Scientist: The target is the DUF397 domain-containing protein from Actinomycetes.

Target sequence: MQLRKLSGDCNRNDCPGVFSTGTGTVVVQGPLLKATEGLTLSDGEVAVEIPAHLIEEAARALGR

Starting minibinder: QPAPARVVPPTKPNSLVLIVDRDIMARYGARVLGLAADAIRRARREGADILSITFQSRPARDPDAPPDEITLREAARDARGRVRLRRERVRL

Structure prediction before any mutation:
Amino acid sequence: MQLRKLSGDCNRNDCPGVFSTGTGTVVVQGPLLKATEGLTLSDGEVAVEIPAHLIEEAARALGR
Amino acid sequence: QPAPARVVPPTKPNSLVLIVDRDIMARYGARVLGLAADAIRRARREGADILSITFQSRPARDPDAPPDEITLREAARDARGRVRLRRERVRL
């Protein structure tokens, strides 16, 4: 099953976006922030920067 | 352990930093999006901007069972420029 885009801002490969996998899970794409000043990540945690409206649009697309 | 909510400002305007465990995202991603969207909308109604949202799992009482609760932690900047921290527990 292919990813279905729920929200995204552009047609380039460097744009943040949110996708559905079709199995009830989602993928959030955006710049990763690594452990740096003021941020400590546990194993298994990721930090992603994303425009707030893409989160809102994706949630709306899922009926939330 | 670091502060309950991570105050990691985004690098771009109108953006936020989402901090999430990959296992939570894999199992509950749609719910995570809904909770994050609710937090964004609430902050906007209060005149604040979300800076970061963290989702952390809490181990279930039965160690063989999947987690039954997550903690949502928000950092938001209010209209006066002060950072507010908020924590909410959500049953799964």

All structures and binding outcomes here are predictions, with no measurements behind them.

The first candidate changes the binder's I to V at position 19 and I to L at position 40. What happens?

Colleague: Strand residue I19 rests on target A47, and helix residue I40 on target A52, I55 and E56. Predicted affinity is essentially unchanged, so the starting design remains the reference. V19 shifts to target E45, while L40 keeps the same partners, suggesting that either isomer suits that patch.

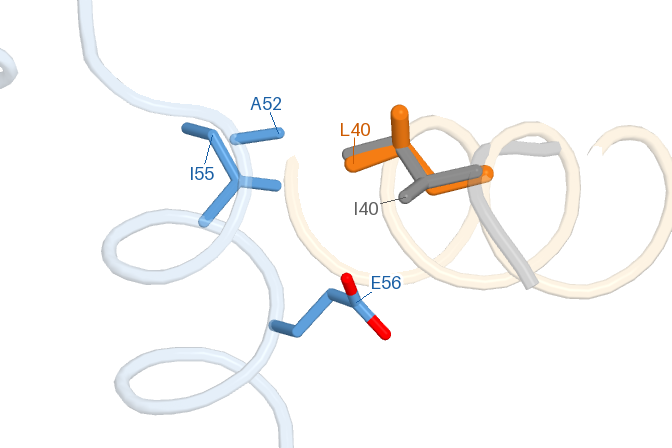
I to L at position 40 beside target A52, I55 and E56, with the old side chain gray, the new one orange and target residues blue. The close-ups each come from a single predicted structure, whose polar contacts are dashed; the text follows the consensus of the predictions, so the two can differ.

Scientist: What about K to E at position 12, A to P at 30 and G to E at 34?

Colleague: Loop residue K12 has a backbone hydrogen bond to target E49. In the helix, A30 grazes target G24, V26, L62 and R64, and G34 grazes A59 and R64. Predicted affinity is higher, and this becomes the reference. E12 keeps the backbone bond, P30 settles against target V26 and L62, and E34 forms a salt bridge with R64. Added nonpolar contact and charge pairing could both contribute.

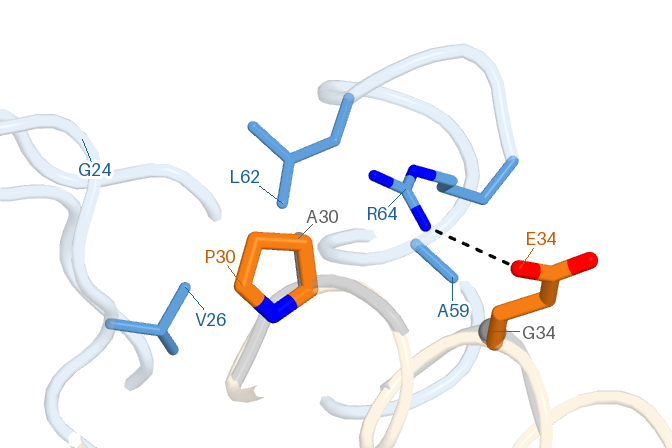
A to P at 30 and G to E at 34, with target V26, L62 and R64.

Scientist: And L to F at position 16 with R to Q at 44?

Colleague: Strand residue L16 bonds to the backbone of target I50 and touches A52, while helix residue R44 pairs with target E56. The calculation has no real preference, so neither is kept. F16 adds contact with target I50 and I55, and Q44 trades the salt bridge for a hydrogen bond. The effects may be small or may cancel.

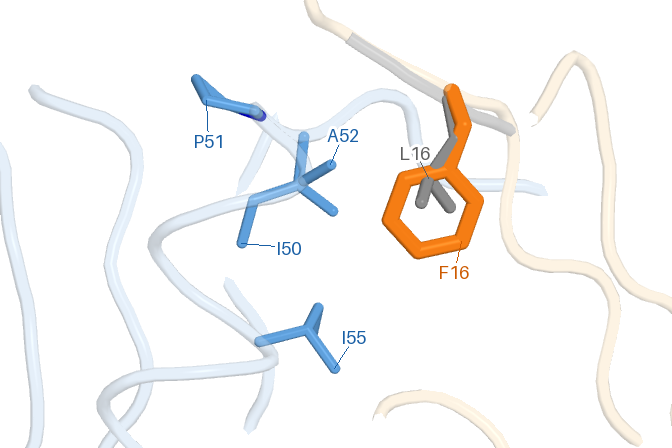
L to F at 16, with target I50, P51, A52 and I55.

Scientist: Suppose we take L to Y at position 16 and A to L at 37.

Colleague: L16 lies by target I50 and A52, and helix residue A37 just brushes target I55, E56 and A59. This candidate is far inferior by the score. Y16 makes the contacts that phenylalanine did, L37 presses against target E56 and A59, and binder I40 loses E56. Leucine may crowd the helices, or the tyrosine hydroxyl may be poorly accommodated.

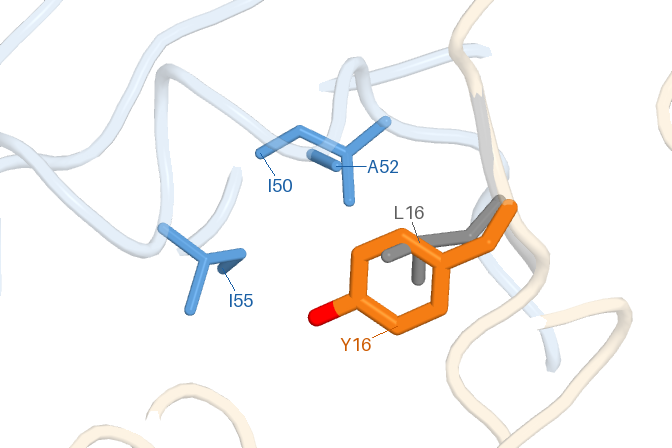
L to Y at 16, with target I50, A52 and I55.

Scientist: How do L to V at position 18, V to E at 20 and F to M at 55 fare?

Colleague: L18 touches target V28, and L18 and V20 bond to the backbones of target V48 and V46. F55, on another binder strand, skims target E45. The set is predicted to weaken binding greatly. The backbone bonds survive, but V18 misses target V28, M55 has no stable partner, and binder R22 and P30 lose target V46 and L62. Shortening one side chain and charging another probably suits this nonpolar strand pairing poorly.

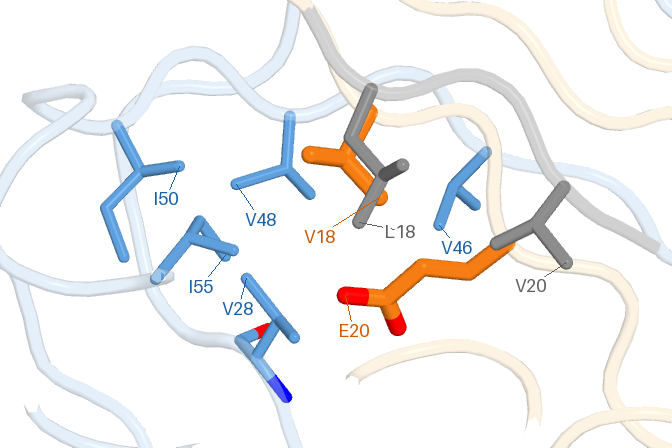
L to V at 18 and V to E at 20, with target V28, V46 and V48.

Scientist: Next come A to L at position 5, V to N at 20 and P to E at 30.

Colleague: Loop residue A5 has no lasting target contact, V20 pairs with target V46, and P30 sits on target V26 and L62. Predicted affinity is lower. L5 stays free, and E30 gives up V26 but gains a backbone bond to target G24 and a salt bridge with R64. N20 keeps its backbone bond, yet binder R22 again loses V46. Asparagine's weak strand preference might outweigh the gains.

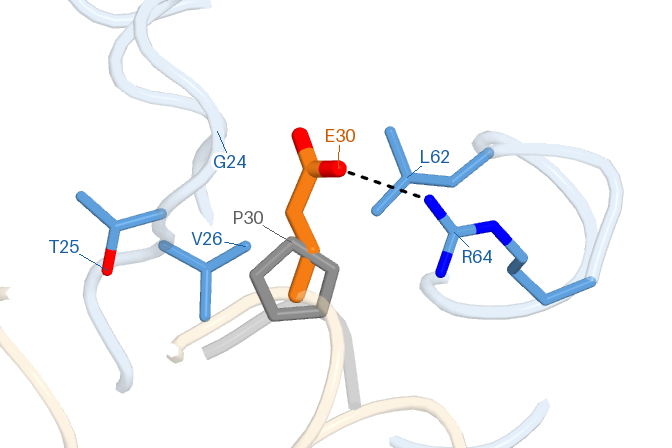
P to E at 30, with target G24, T25, V26, L62 and R64.

Scientist: What of N to R at position 14, A to E at 26 and G to A at 29?

Colleague: Loop residue N14 bonds to the backbone of target A52, while helix residues A26 and G29 lightly touch target T25 and V26, respectively. The calculation disfavors this candidate. R14 and E26 keep similar contacts, A29 meets V26 more fully, and binder L18 loses target V28. The contacts offer no clear explanation.

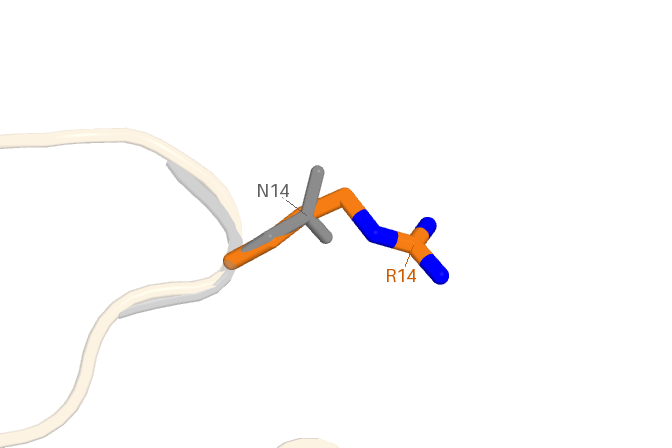
N to R at 14, with no target residue near enough to draw.

Scientist: And A to Y at position 5 with P to N at 10?

Colleague: A5 is free of the target, and loop residue P10 leans on target E49. Predicted affinity holds about level, and the reference stays. Y5 finds no partner and N10 only grazes E49, so the proline's contact seems dispensable.

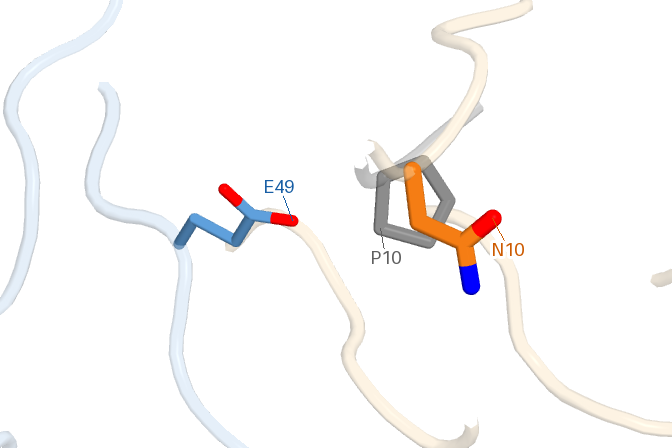
P to N at 10, with target E49.

Scientist: Take L to K at position 16, A to P at 26 and A to V at 37.

Colleague: L16 adjoins target I50 and A52, A26 skims T25, and A37 faces the target helix. The calculation strongly disfavors the combination. It yields no reliable bound arrangement, so there are no new contacts to interpret. Charge beside a nonpolar patch, proline in a helix and branching in a tight space are all possible causes.

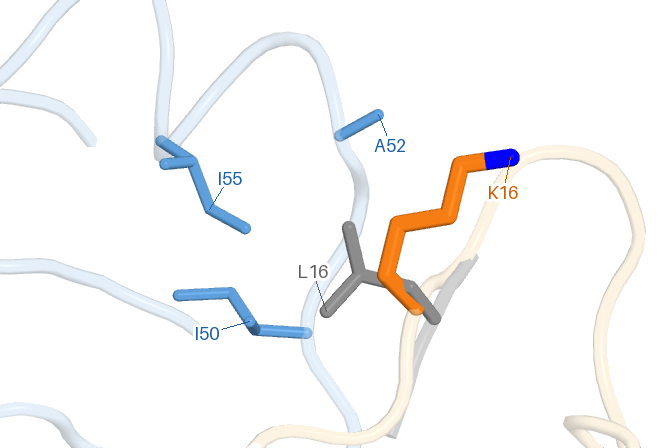
L to K at 16, with target I50, A52 and I55.

Scientist: What follows from L to A at position 33 and R to K at 41?

Colleague: Both are in the binder's helix, where L33 contacts target V18 and V26, and R41 sits near the like-charged target R60. The pair is predicted to weaken binding. A33 only brushes target I55, A59 and L62, K41 grazes E56, and binder P30 loses L62. Alanine probably leaves a hydrophobic hollow underfilled.

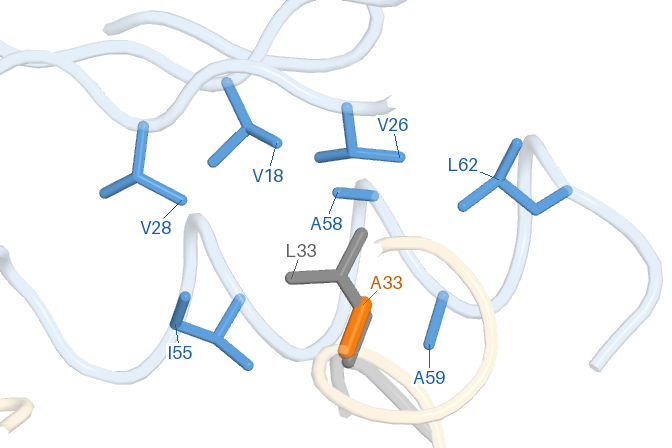
L to A at 33, with target V18, V26, I55, A59 and L62.

Scientist: Then V to F at position 17, L to V at 18 and A to Q at 36?

Colleague: V17 touches the target's L33, L18 reaches target V28, and helix residue A36 skims target I55. The result is inferior by the score. F17 adds target E49 and Q36 still only skims I55, but V18 again misses V28, and the binder's own L33 loses target V26. Valine may be too short at 18, though it never appears alone.

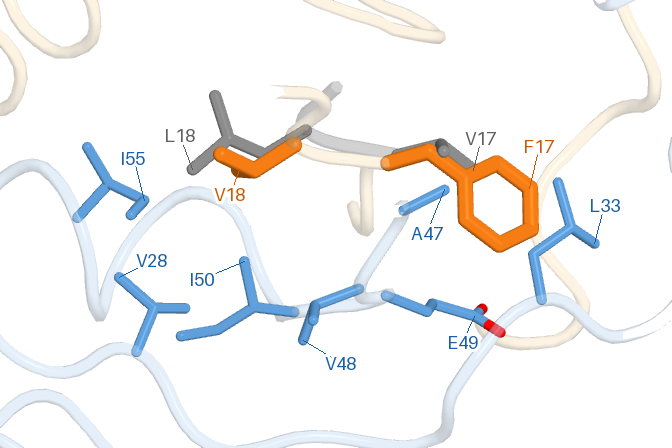
V to F at 17 and L to V at 18, with target V28, L33, V48 and E49.

Scientist: How about D to A at position 21, L to F at 33 and F to Y at 55?

Colleague: Strand residue D21 lightly contacts target D43, G44 and E45, binder L33 meets target V18 and V26, and F55 skims E45. Predicted affinity comes out lower. A21 and Y55 make little or no contact, while F33 extends to target V28, I55 and A58, and binder L18 shifts from V28 to I50 and I55. The ring may displace its neighbor, so more contact need not mean a better fit.

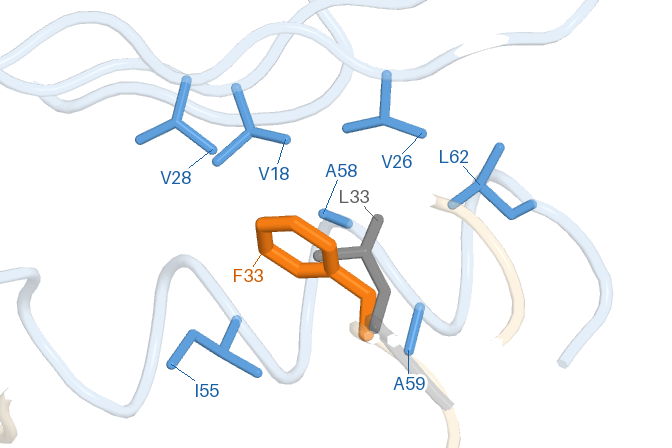
L to F at 33, with target V18, V26, V28, I55 and A58.

Scientist: Consider T to R at position 11 and A to S at 48.

Colleague: Both lie in loops. T11 hydrogen bonds to target E49 through backbone and side chain, and A48 has no stable partner. The calculation favors this candidate, making it the reference. R11 keeps the backbone bond and forms a salt bridge with E49, while S48 stays free and binder L18 loses target V28. Charge pairing is the likelier reason, though the serine's effect is not separated.

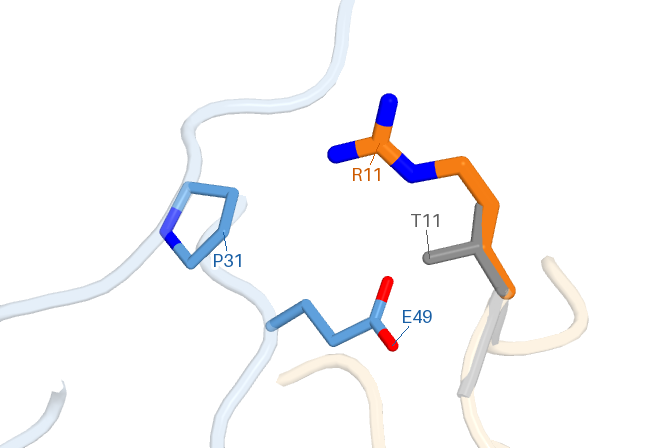
T to R at 11, with target P31 and E49.

Scientist: What about Q to K at position 1 and A to I at 37?

Colleague: Q1 makes no lasting contact, and A37 brushes target I55, E56 and A59. Predicted affinity is much lower. K1 stays free, whereas I37 pushes against E56 and A59, and binder P30 and I40 lose target L62 and A52. Leucine, valine and isoleucine at 37 all accompany large drops, suggesting that bulk there wedges the helices apart.

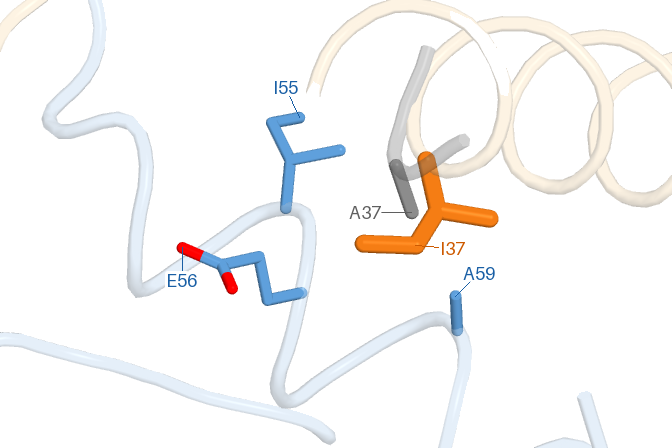
A to I at 37, with target I55, E56 and A59.

Scientist: And R to T at position 11, V to T at 20 and R to Y at 73?

Colleague: R11 pairs with target E49, V20 bonds to the backbone of target V46, and strand residue R73 has no steady partner. These replacements are predicted to weaken binding. T11 swaps the salt bridge for a hydrogen bond, Y73 stays free, and T20 keeps its backbone bond, but binder R22 loses its packing against target G44 and V46. R22 loses that V46 contact with every polar residue tried at 20, which suggests valine helps seat this end.

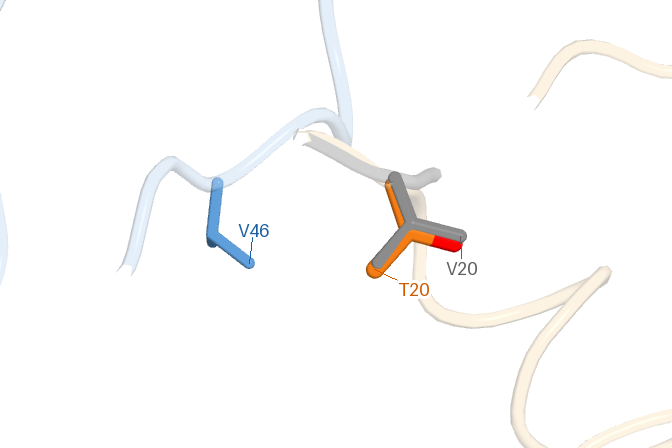
V to T at 20, with target V46.

Scientist: Now D to S at position 21, Q to D at 56 and R to D at 58?

Colleague: D21 skims target D43, G44 and E45, while strand residue Q56 and loop residue R58 have no lasting contacts. The score is about even, so none is kept. S21 meets target E45, D56 brings a like charge near it, and D58 stays free. Binder R11 loses its salt bridge, so either that is not essential or gains elsewhere offset it.

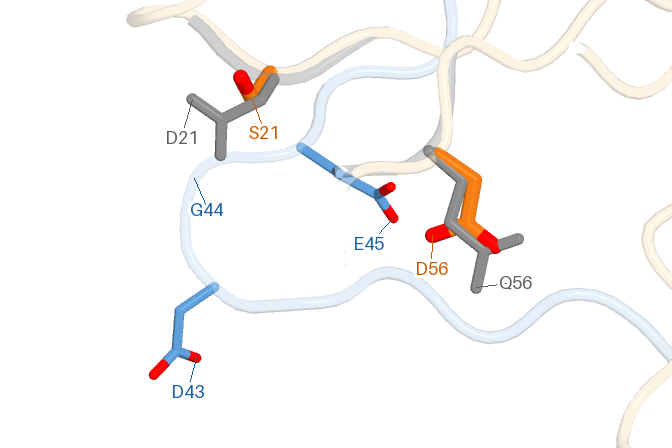
D to S at 21 and Q to D at 56, with target D43, G44 and E45.

Scientist: Which design is best overall?

Colleague: The one carrying R11, E12, P30, E34 and S48. Its predicted affinity is much higher than the starting design's, and its interface is modelled with confidence.

Final sequence: QPAPARVVPPREPNSLVLIVDRDIMARYGPRVLELAADAIRRARREGSDILSITFQSRPARDPDAPPDEITLREAARDARGRVRLRRERVRL

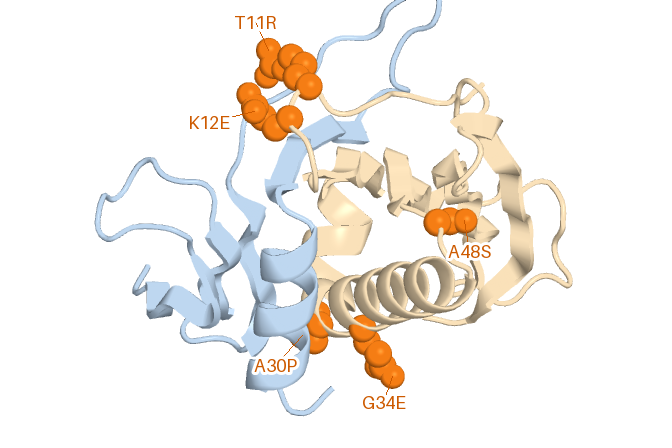
The whole final complex, with the target pale blue, the binder pale orange and side chains that differ from the start as orange spheres.

Scientist: So what does this target want from a binder?

Colleague: The predictions favor a strand whose backbone pairs with target V46, V48 and I50 through binder positions 20, 18 and 16. They prefer nonpolar side chains there: valine at 20, leucine at 18, and leucine or perhaps phenylalanine at 16. Backbone bonds from binder N14 and R22 to target A52 and G44 secure the ends.

Alongside, they favor a helix with proline at 30 and leucine at 33 against the hydrophobic patch around target V26, alanine at 37, and isoleucine or leucine at 40. At the edges, binder R11, E34 and R44 complement target E49, R64 and E56.

Candidates with bulk at 37, polar residues at 20, tyrosine or lysine at 16, valine at 18, or alanine or phenylalanine at 33 are all disfavored by the calculation. Those replacements always come with others, so each warning remains an inference.